Engineer: The target is an ABM domain-containing protein from Leotiomycetes: MSSEVHVVAIITPAPGKETRVRELLSGLADNVKKHETDVSKYQLFEQYDGQGGNVFVVEEIYKDKSTYDAHFKTEYFQKLGEIFPKEGVLAAPLDIKTIKPVGGFATR

The starting antibody Fv, with heavy (HC) and light (LC) chains each numbered sequentially, is: VH: EVTLKESGPALVKPTQTLTLTCTFSGFSLSTKNVAVGWIRQPPGKALEWLANIDWNDEKYYNPSLKNRLTISKDTSKNQVVLTMTNMDPVDTATYYCARSAGNYFGVWGQGTMVTVSS VL: DIQMTQSPSSLSASVGDRVTITCLASEDIDFKLAWYQQKPGKAPKLLIYAFLWLQSGVPSRFSGSGSGTDYTLTISSLQPEDFATYYCQQALRYPLTFGGGTKVEIK

Modelled complex:
């Protein structure tokens, strides 16, 4: 129960790079679904009401810390660390927060 | 377009209080998840973090210096002020202010050298 | 407090060499690691944040890797402008702490 790792990542595209960021993050999510079977949630969201630009959000749930650590070592995640700066697609550093449930509910 | 600049005295006598001002432009410290921090570097030595102040007016201090440091901000003037009491020759260093997000310092001022001697 | 230990403290290399700098944290820092470059007389410049993400405008010959307590900065093909001192910094929690630095000298 307490071994799960919950994450919220916020990704801020550079102006005019929203479509490219969406493409790259969608590819990442597809790879996670295909290869990381102990990740129970990896859902990409796109803001639609931003003032001066929309961000992307990824909601993530890992089985345990080992599963969480392994995600960052994957070839396809590491490749994004090369692609994002090469193509200049981010306006701000990635904002990755590890979180825990403290109230509310996930599903009915 | 984001810039920061440190200002204050170049020379301070032992026991005096140092007051440094960071004046910045191209961003506002009222922007969520943004902070301004102070980092110093003695000549030929490593960087040492001193203090941070964030958009929510939360203040964080290096505990090795906590009784000597006070950080404050004036958002309307785009300024952050650091006060360091009881200066000693070992506090001789270049003092930098820098903008951070997620505790990563992405933009730095050019630094100001502060010498502490009698 | 989280102690950051860099190695080596200095190194000499030729243009075109692959250079590797290691940063060891005293406890797991959850990938919250930055690398800075500092040239003589200049302020530090952020190269890498969150252990592997290059800051905008940083050449792709710089890369980061690692996990847990062990992190590495790699310069794949050293250039004359890479003469500098490099610092790691943990961003997990206050007090924020830096490594002791690694001076890279071009032969």
């Amino acid at each position: 129960m307490s071994s799960e790792v919950h994450v919220v990542a916020i990704i801020t595209p550079a102006p005019g790079k929203e479509t490219r960021v969406r493409e790259l993050l969608s590819g990442l999510a597809d790879n996670v679904k295909k290869h990381e079977t102990d990740v129970s949630k990896y859902q990409l969201f796109e803001q639609y009401d931003g003032q001066g630009g929309n961000v992307f959000v990824v909601e993530e749930i890992y089985k345990d810390k080992s599963t969480y650590d392994a995600h960052f070592k994957t070839e396809y995640f590491q490749k994004l660390g090369e692609i994002f700066p090469k193509e200049g697609v981010l306006a701000a550093p990635l904002d990755i927060k590890t979180i825990k449930p403290v109230g509310g509910f996930a599903t009915r | 377009e984001v810039t920061l600049k440190e200002s204050g005295p170049a020379l301070v006598k032992p026991t005096q209080t140092l007051t440094l001002t960071c004046t910045f432009s191209g961003f506002s410290l009222s922007t969520k998840n943004v902070a301004v921090g102070w980092i110093r570097q003695p000549p030929g030595k490593a960087l040492e973090w001193l203090a941070n102040i964030d958009w929510n007016d939360e203040k964080y201090y290096n505990p090795s210096l906590k009784n000597r440091l006070t950080i404050s901000k004036d958002t309307s003037k785009n300024q952050v002020v650091l006060t360091m009491t009881n200066m000693d020759p070992v506090d001789t260093a270049t003092y930098y202010c820098a903008r951070s997000a997620g505790n990563y310092f992405g933009v730095w001022g050019q630094g100001t050298m502060v010498t502490v001697s009698s | 407090d989280i102690q950051m230990t860099q190695s080596p403290s200095s190194l000499s290399a030729s243009v075109g060499d692959r250079v590797t700098i290691t940063c060891l944290a005293s406890e797991d820092i959850d990938f919250k690691l930055a690398w800075y470059q500092q040239k003589p007389g200049k302020a530090p410049k952020l190269l890498i944040y969150a252990f592997l993400w290059l800051q905008s405008g940083v050449p792709s010959r710089f890369s980061g890797s690692g996990s847990g307590t062990d992190y590495t900065l790699t310069i794949s093909s050293l250039q004359p402008e890479d003469f500098a001192t490099y610092y790691c910094q943990q961003a997990l929690r206050y007090p924020l702490t830096f490594g002791g630095g690694t001076k890279v000298e071009i032969k």

Analyst: All structures and outcomes here are computed predictions, and none has been checked by experiment.

Engineer: Tell me whether the variant with LC Phe31 to Tyr and LC Trp53 to Phe gains or loses affinity.

Analyst: It gains a great deal of predicted affinity and becomes the reference, the design that variants are built on and compared with. In CDR-L1, Tyr31 keeps the ring's contacts with target Tyr68, Asp69 and Phe72 and adds a hydrogen bond to Asp69. In CDR-L2, the smaller Phe53 occupies the same hydrophobic patch as tryptophan: target Phe77, Leu80, Gly81, Phe84 and Leu94. HC Ala101 also comes to touch target Pro93. The new bond and an easier fit may both help, but their shares can't be separated.

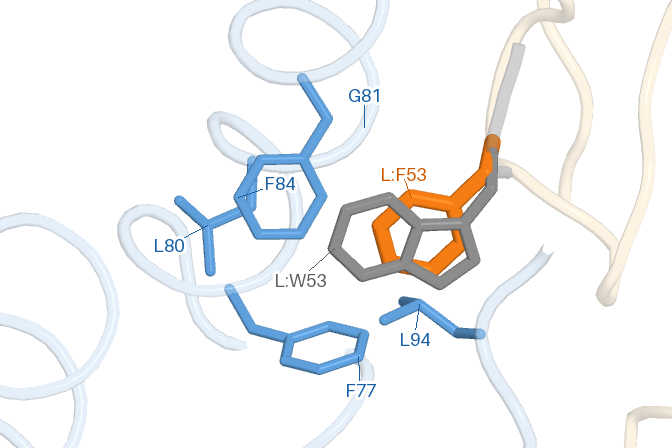
LC Trp53 to Phe, with the old side chain gray, the new one orange, and target Phe77, Leu80, Gly81, Phe84 and Leu94 blue. These views use one predicted model apiece and draw its polar contacts as dashes; the discussion ignores those that don't recur across predictions.

Engineer: Where does the LC Phe53 to Tyr variant land relative to the reference?

Analyst: Far below it in the predictions. The complex has no reliable arrangement, so there are no new contacts to read. Phe53 sits among nonpolar target residues, and an added hydroxyl might have to shed water there without finding a hydrogen-bond partner.

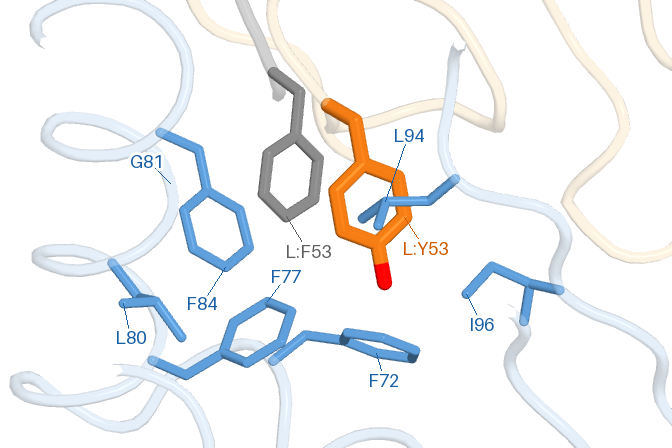
LC Phe53 to Tyr, among target residues including Phe77, Leu80, Phe84 and Leu94.

Engineer: Does pairing LC Lys32 to Val with LC Tyr49 to Val improve binding, or is it a liability?

Analyst: It's a severe predicted liability, and the binder can't be placed with confidence. In the reference, Lys32 of CDR-L1 hydrogen-bonds to the backbone of target Ile96, while framework Tyr49 rests against target Pro93 and Leu94. Valine's side chain can't make that bond and is probably too short to replace the ring. Either replacement, or both, could be responsible.

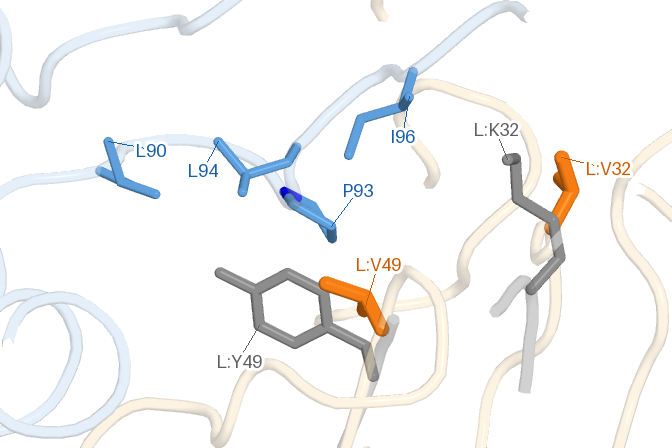
LC Lys32 to Val and LC Tyr49 to Val, with target Leu90, Pro93, Leu94 and Ile96.

Engineer: Does the HC Ala101 to Gln variant gain or lose affinity?

Analyst: It gains predicted affinity and becomes the reference. This CDR-H3 residue touches Pro93, in a target loop, both before and after. The longer glutamine may cover more of the proline, but it finds no new partner, so the contacts don't settle the reason.

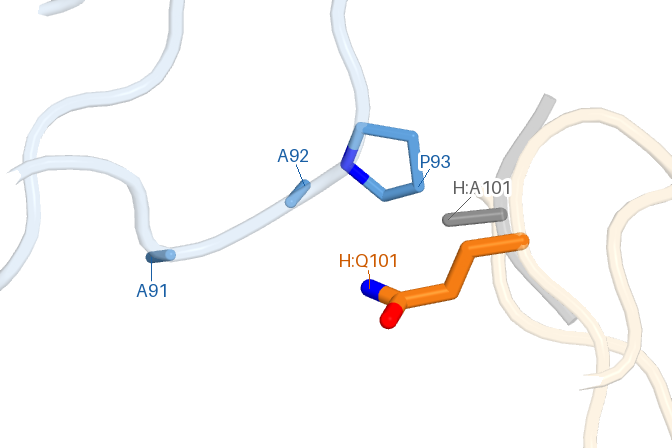
HC Ala101 to Gln, beside target Ala91, Ala92 and Pro93.

Engineer: Where does LC Phe53 to Ile land against that reference?

Analyst: Below it, as modelled. Isoleucine keeps contact with target Leu94 but loses Phe77, Leu80, Gly81 and Phe84, all on the helical side of the patch. Being hydrophobic seems insufficient here: the side chain apparently needs a ring's reach to span from loop to helix.

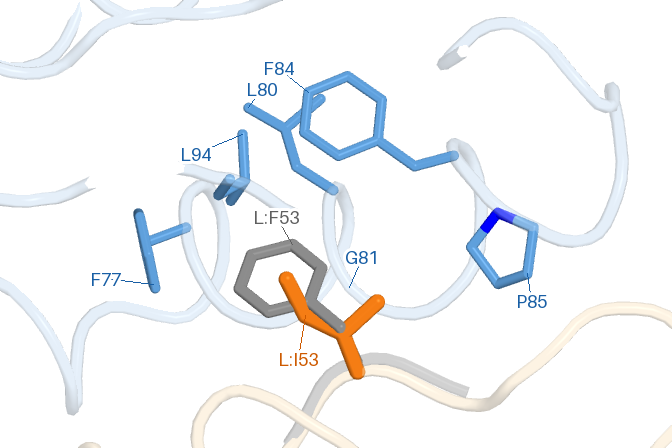
LC Phe53 to Ile, with target Phe77, Leu80, Gly81, Phe84, Pro85 and Leu94.

Engineer: Is HC Gly102 to Leu an improvement or a liability?

Analyst: It improves predicted binding, and the reference now carries it. Glycine at this CDR-H3 position has no lasting contact with the target, whereas leucine lies against target Pro93 and Asp95. The likely benefit is extra buried surface where the target's loop runs into a strand, and leucine may also make CDR-H3 less flexible.

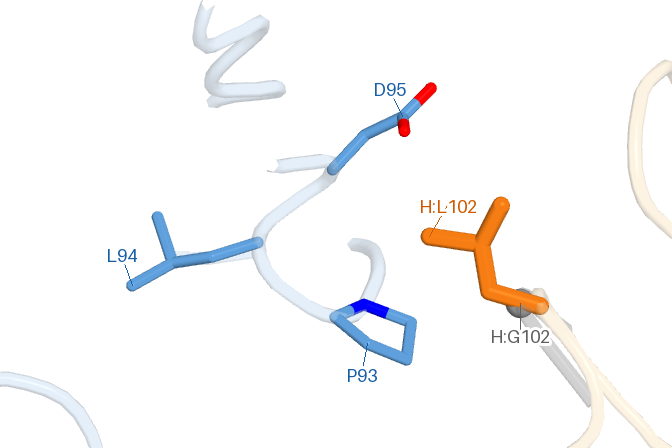
HC Gly102 to Leu, next to target Pro93, Leu94 and Asp95.

Engineer: Tell me whether LC Leu54 to Thr gains or loses affinity.

Analyst: Neither; predicted affinity is about the same, so leucine stays. In CDR-L2, Leu54 leans on target Pro85, and its backbone hydrogen-bonds to that of target Gly81. Threonine only grazes both, while LC Leu52 picks up a contact with Gly81. That may compensate, or the lost contacts may contribute little.

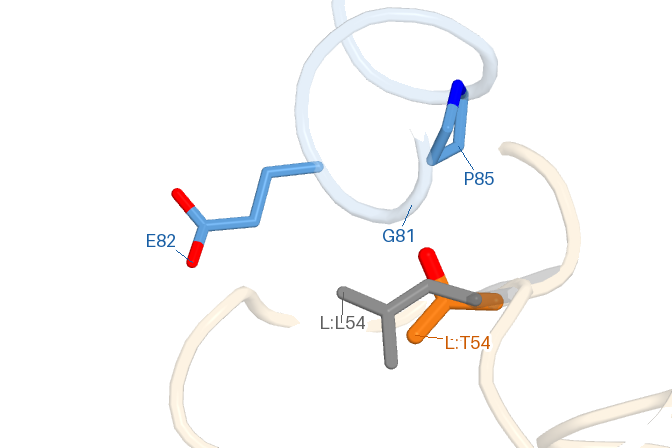
LC Leu54 to Thr, near target Gly81, Glu82 and Pro85.

Engineer: How does HC Lys32 to Pro compare with the reference?

Analyst: It's predicted to be on par and isn't kept. Neither residue at this CDR-H1 position makes steady contact with the target, which probably explains why removing a charge and constraining the backbone matter so little.

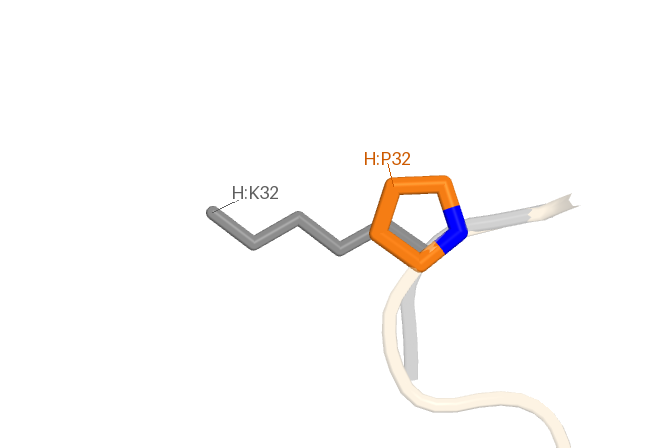
HC Lys32 to Pro, with no target residue close enough to draw.

Engineer: Does LC Tyr31 to Ile help binding or hurt it?

Analyst: It's predicted to hurt. Tyrosine lies across target Tyr68, Asp69 and Phe72 and hydrogen-bonds to Asp69, but isoleucine retains only the Phe72 contact. LC Ser67, in the framework, now touches Asp69, which seems a poor exchange for the broad ring and its hydroxyl.

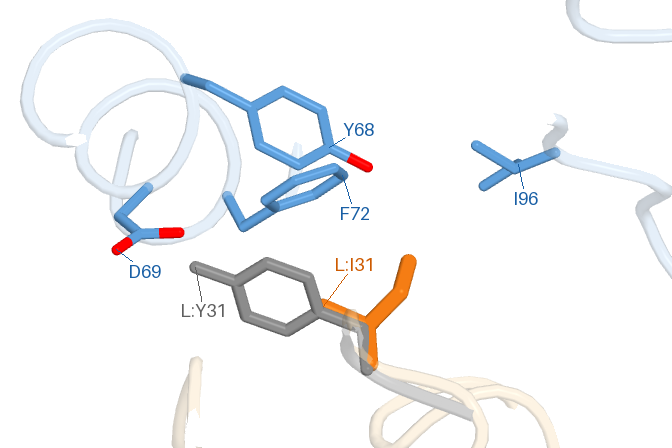
LC Tyr31 to Ile, with target Tyr68, Asp69, Phe72 and Ile96.

Engineer: And does LC Tyr31 to Leu gain or lose affinity?

Analyst: It loses predicted affinity too. Leucine likewise keeps only target Phe72, giving up Tyr68 and the bond to Asp69, and LC Ser67 again meets Asp69. Moving the branch point doesn't restore the contacts, which suggests that this helical surface suits a longer, flatter side chain.

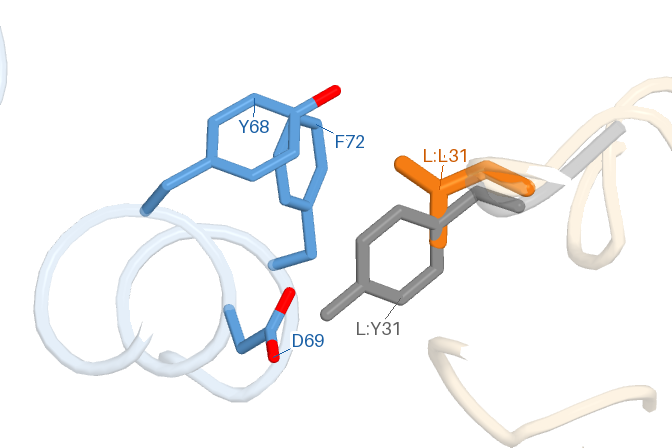
LC Tyr31 to Leu, beside target Tyr68, Asp69 and Phe72.

Engineer: Where does the HC Asn56 to Lys variant land?

Analyst: Level with the reference in the predictions, so asparagine stays. This CDR-H2 position has no persistent target contact with either residue, and the added positive charge appears to have no target partner within reach.

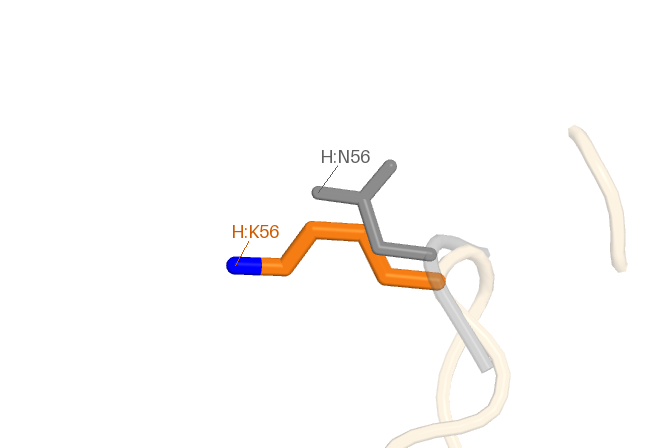
HC Asn56 to Lys, with no target residue near enough to show.

Engineer: Does HC Asn56 to Gln improve binding, or is it a liability?

Analyst: Neither; it's computed to be neutral and isn't carried forward. Glutamine extends the same amide by one carbon and still doesn't engage the target. Together with lysine, it suggests that this position has little say in recognition.

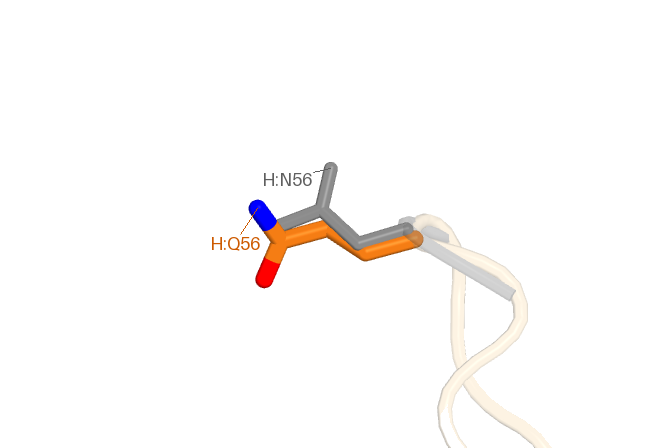
HC Asn56 to Gln, with the target too distant to draw.

Engineer: Tell me whether affinity rises or falls with LC Gln55 to Val.

Analyst: Neither; expected affinity is essentially unchanged, and the reference stands. Both residues at this CDR-L2 position merely brush target Pro85. Neighbouring LC Ser56 gains a hydrogen bond to the Pro85 backbone, with no evident benefit. A bond at the rim may simply replace one made with water.

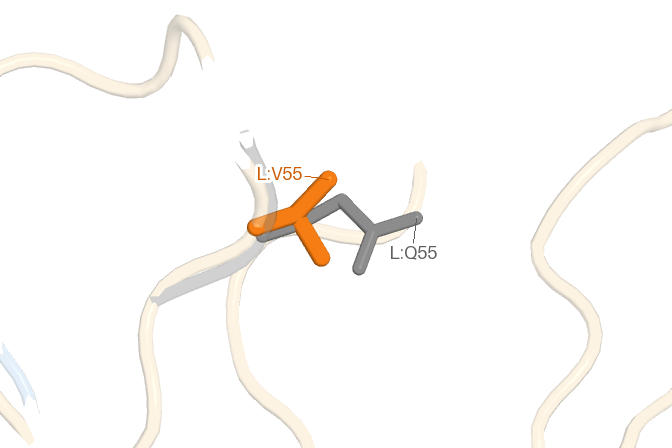
LC Gln55 to Val, with no target residue close enough to appear.

Engineer: Where does the variant combining HC Leu102 to Lys and LC Phe53 to Gln land?

Analyst: Far below the reference, with no dependable binding arrangement predicted. Leu102 normally covers target Pro93 and Asp95, and Phe53 fills the patch around target Phe77, Phe84 and Leu94. Both replacements put polar groups where nonpolar ones sit, which probably makes burial costly. Lysine could in principle pair with Asp95, but nothing shows that it does, and neither replacement can be blamed alone.

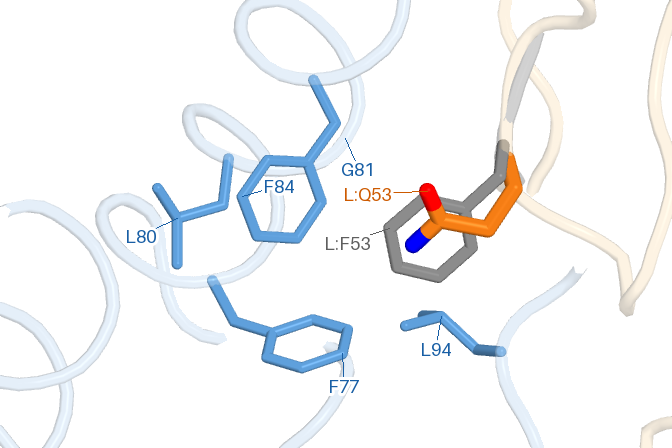
LC Phe53 to Gln, with target Phe77, Leu80, Gly81, Phe84 and Leu94.

Engineer: Is LC Tyr31 to Pro an asset or a liability?

Analyst: A large liability for predicted binding. Proline touches target Phe72 and Ile96 but loses Tyr68 and Asp69, including the hydrogen bond. The effects spread: LC Asp30 loses its bond and packing with target Tyr68, and LC Leu52 leaves target Gln78. Asp30 gains a salt bridge to target Lys65 but sits near the like-charged Asp69, which LC Ser67 now touches. Proline's constrained backbone may reshape CDR-L1, which would explain a heavier loss than with isoleucine or leucine.

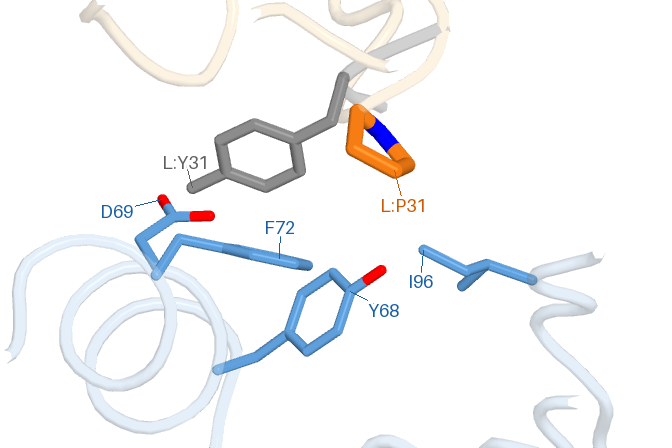
LC Tyr31 to Pro, near target Tyr68, Asp69, Phe72 and Ile96.

Engineer: Does the LC Asp30 to Phe variant gain or lose affinity?

Analyst: It loses modelled affinity. In CDR-L1, Asp30 sits against target Tyr68 and hydrogen-bonds to both Tyr68 and Thr98, whereas phenylalanine only skims Thr98. LC Tyr31 also loses its packing against target Asp69, and LC Leu52 its contact with target Gln78. These hydroxyl-bearing target residues seem to suit a small hydrogen-bond acceptor better than a bulky ring.

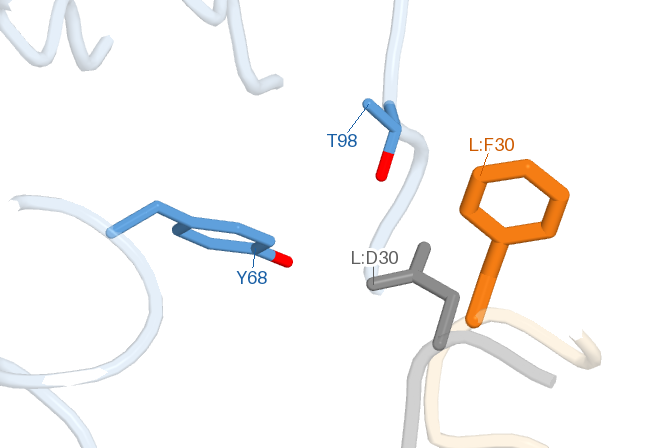
LC Asp30 to Phe, with target Tyr68 and Thr98.

Engineer: Where does HC Tyr104 to Phe together with LC Tyr49 to Phe land?

Analyst: Below the reference in the predictions. Both rings, one in CDR-H3 and one in the LC framework, still touch target Pro93 without their hydroxyls. The differences appear in CDR-L2, where LC Leu52 trades target Gln78 for Gly81, and LC Leu54 loses its backbone bond to Gly81. One or both hydroxyls may help position the binder, but the direct contacts don't explain the loss.

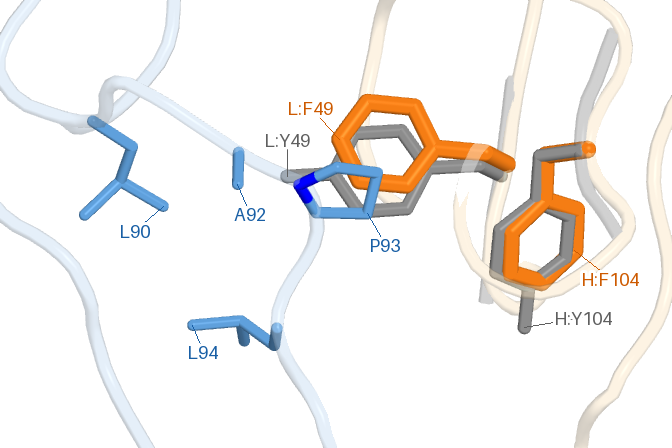
HC Tyr104 to Phe and LC Tyr49 to Phe, with target Leu90, Ala92, Pro93 and Leu94.

Engineer: Which variant ranks highest overall?

Analyst: The one carrying LC Phe31 to Tyr, LC Trp53 to Phe, HC Ala101 to Gln and HC Gly102 to Leu. It ranks far above the start, and its interface is predicted with confidence. Its sequence is: VH: EVTLKESGPALVKPTQTLTLTCTFSGFSLSTKNVAVGWIRQPPGKALEWLANIDWNDEKYYNPSLKNRLTISKDTSKNQVVLTMTNMDPVDTATYYCARSQLNYFGVWGQGTMVTVSS VL: DIQMTQSPSSLSASVGDRVTITCLASEDIDYKLAWYQQKPGKAPKLLIYAFLFLQSGVPSRFSGSGSGTDYTLTISSLQPEDFATYYCQQALRYPLTFGGGTKVEIK

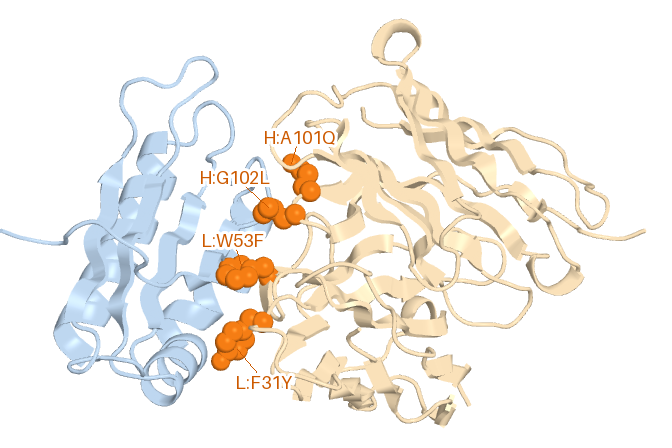
The whole final complex, with the target pale blue, the binder pale orange and side chains that differ from the start as orange spheres.

Engineer: What does this target want from a binder?

Analyst: The predictions favor engaging three areas. The hydrophobic patch of target Phe77, Leu80, Gly81, Phe84 and Leu94 prefers a plain aromatic ring at LC 53, where phenylalanine beats both isoleucine and tyrosine.

The helical surface at target Tyr68, Asp69 and Phe72 favors tyrosine at LC 31, which offers a broad ring and a hydrogen bond. Polar residues surround it: LC Asp30 bonds to target Tyr68 and Thr98, LC Lys32 to the Ile96 backbone, and LC Asp28 pairs with Lys65.

Around target Pro93, the predictions favor fuller side chains, with glutamine at HC 101 and leucine at HC 102, alongside the tyrosines at HC 104 and LC 49.

They disfavor aliphatic residues at LC 31, especially proline, and phenylalanine at LC 30. They also disfavor three paired changes: valines at LC 32 and 49, polar residues at HC 102 and LC 53, and removing the hydroxyls at HC 104 and LC 49. The replacements at HC 32, HC 56, LC 54 and LC 55, at or beyond the rim, make little predicted difference.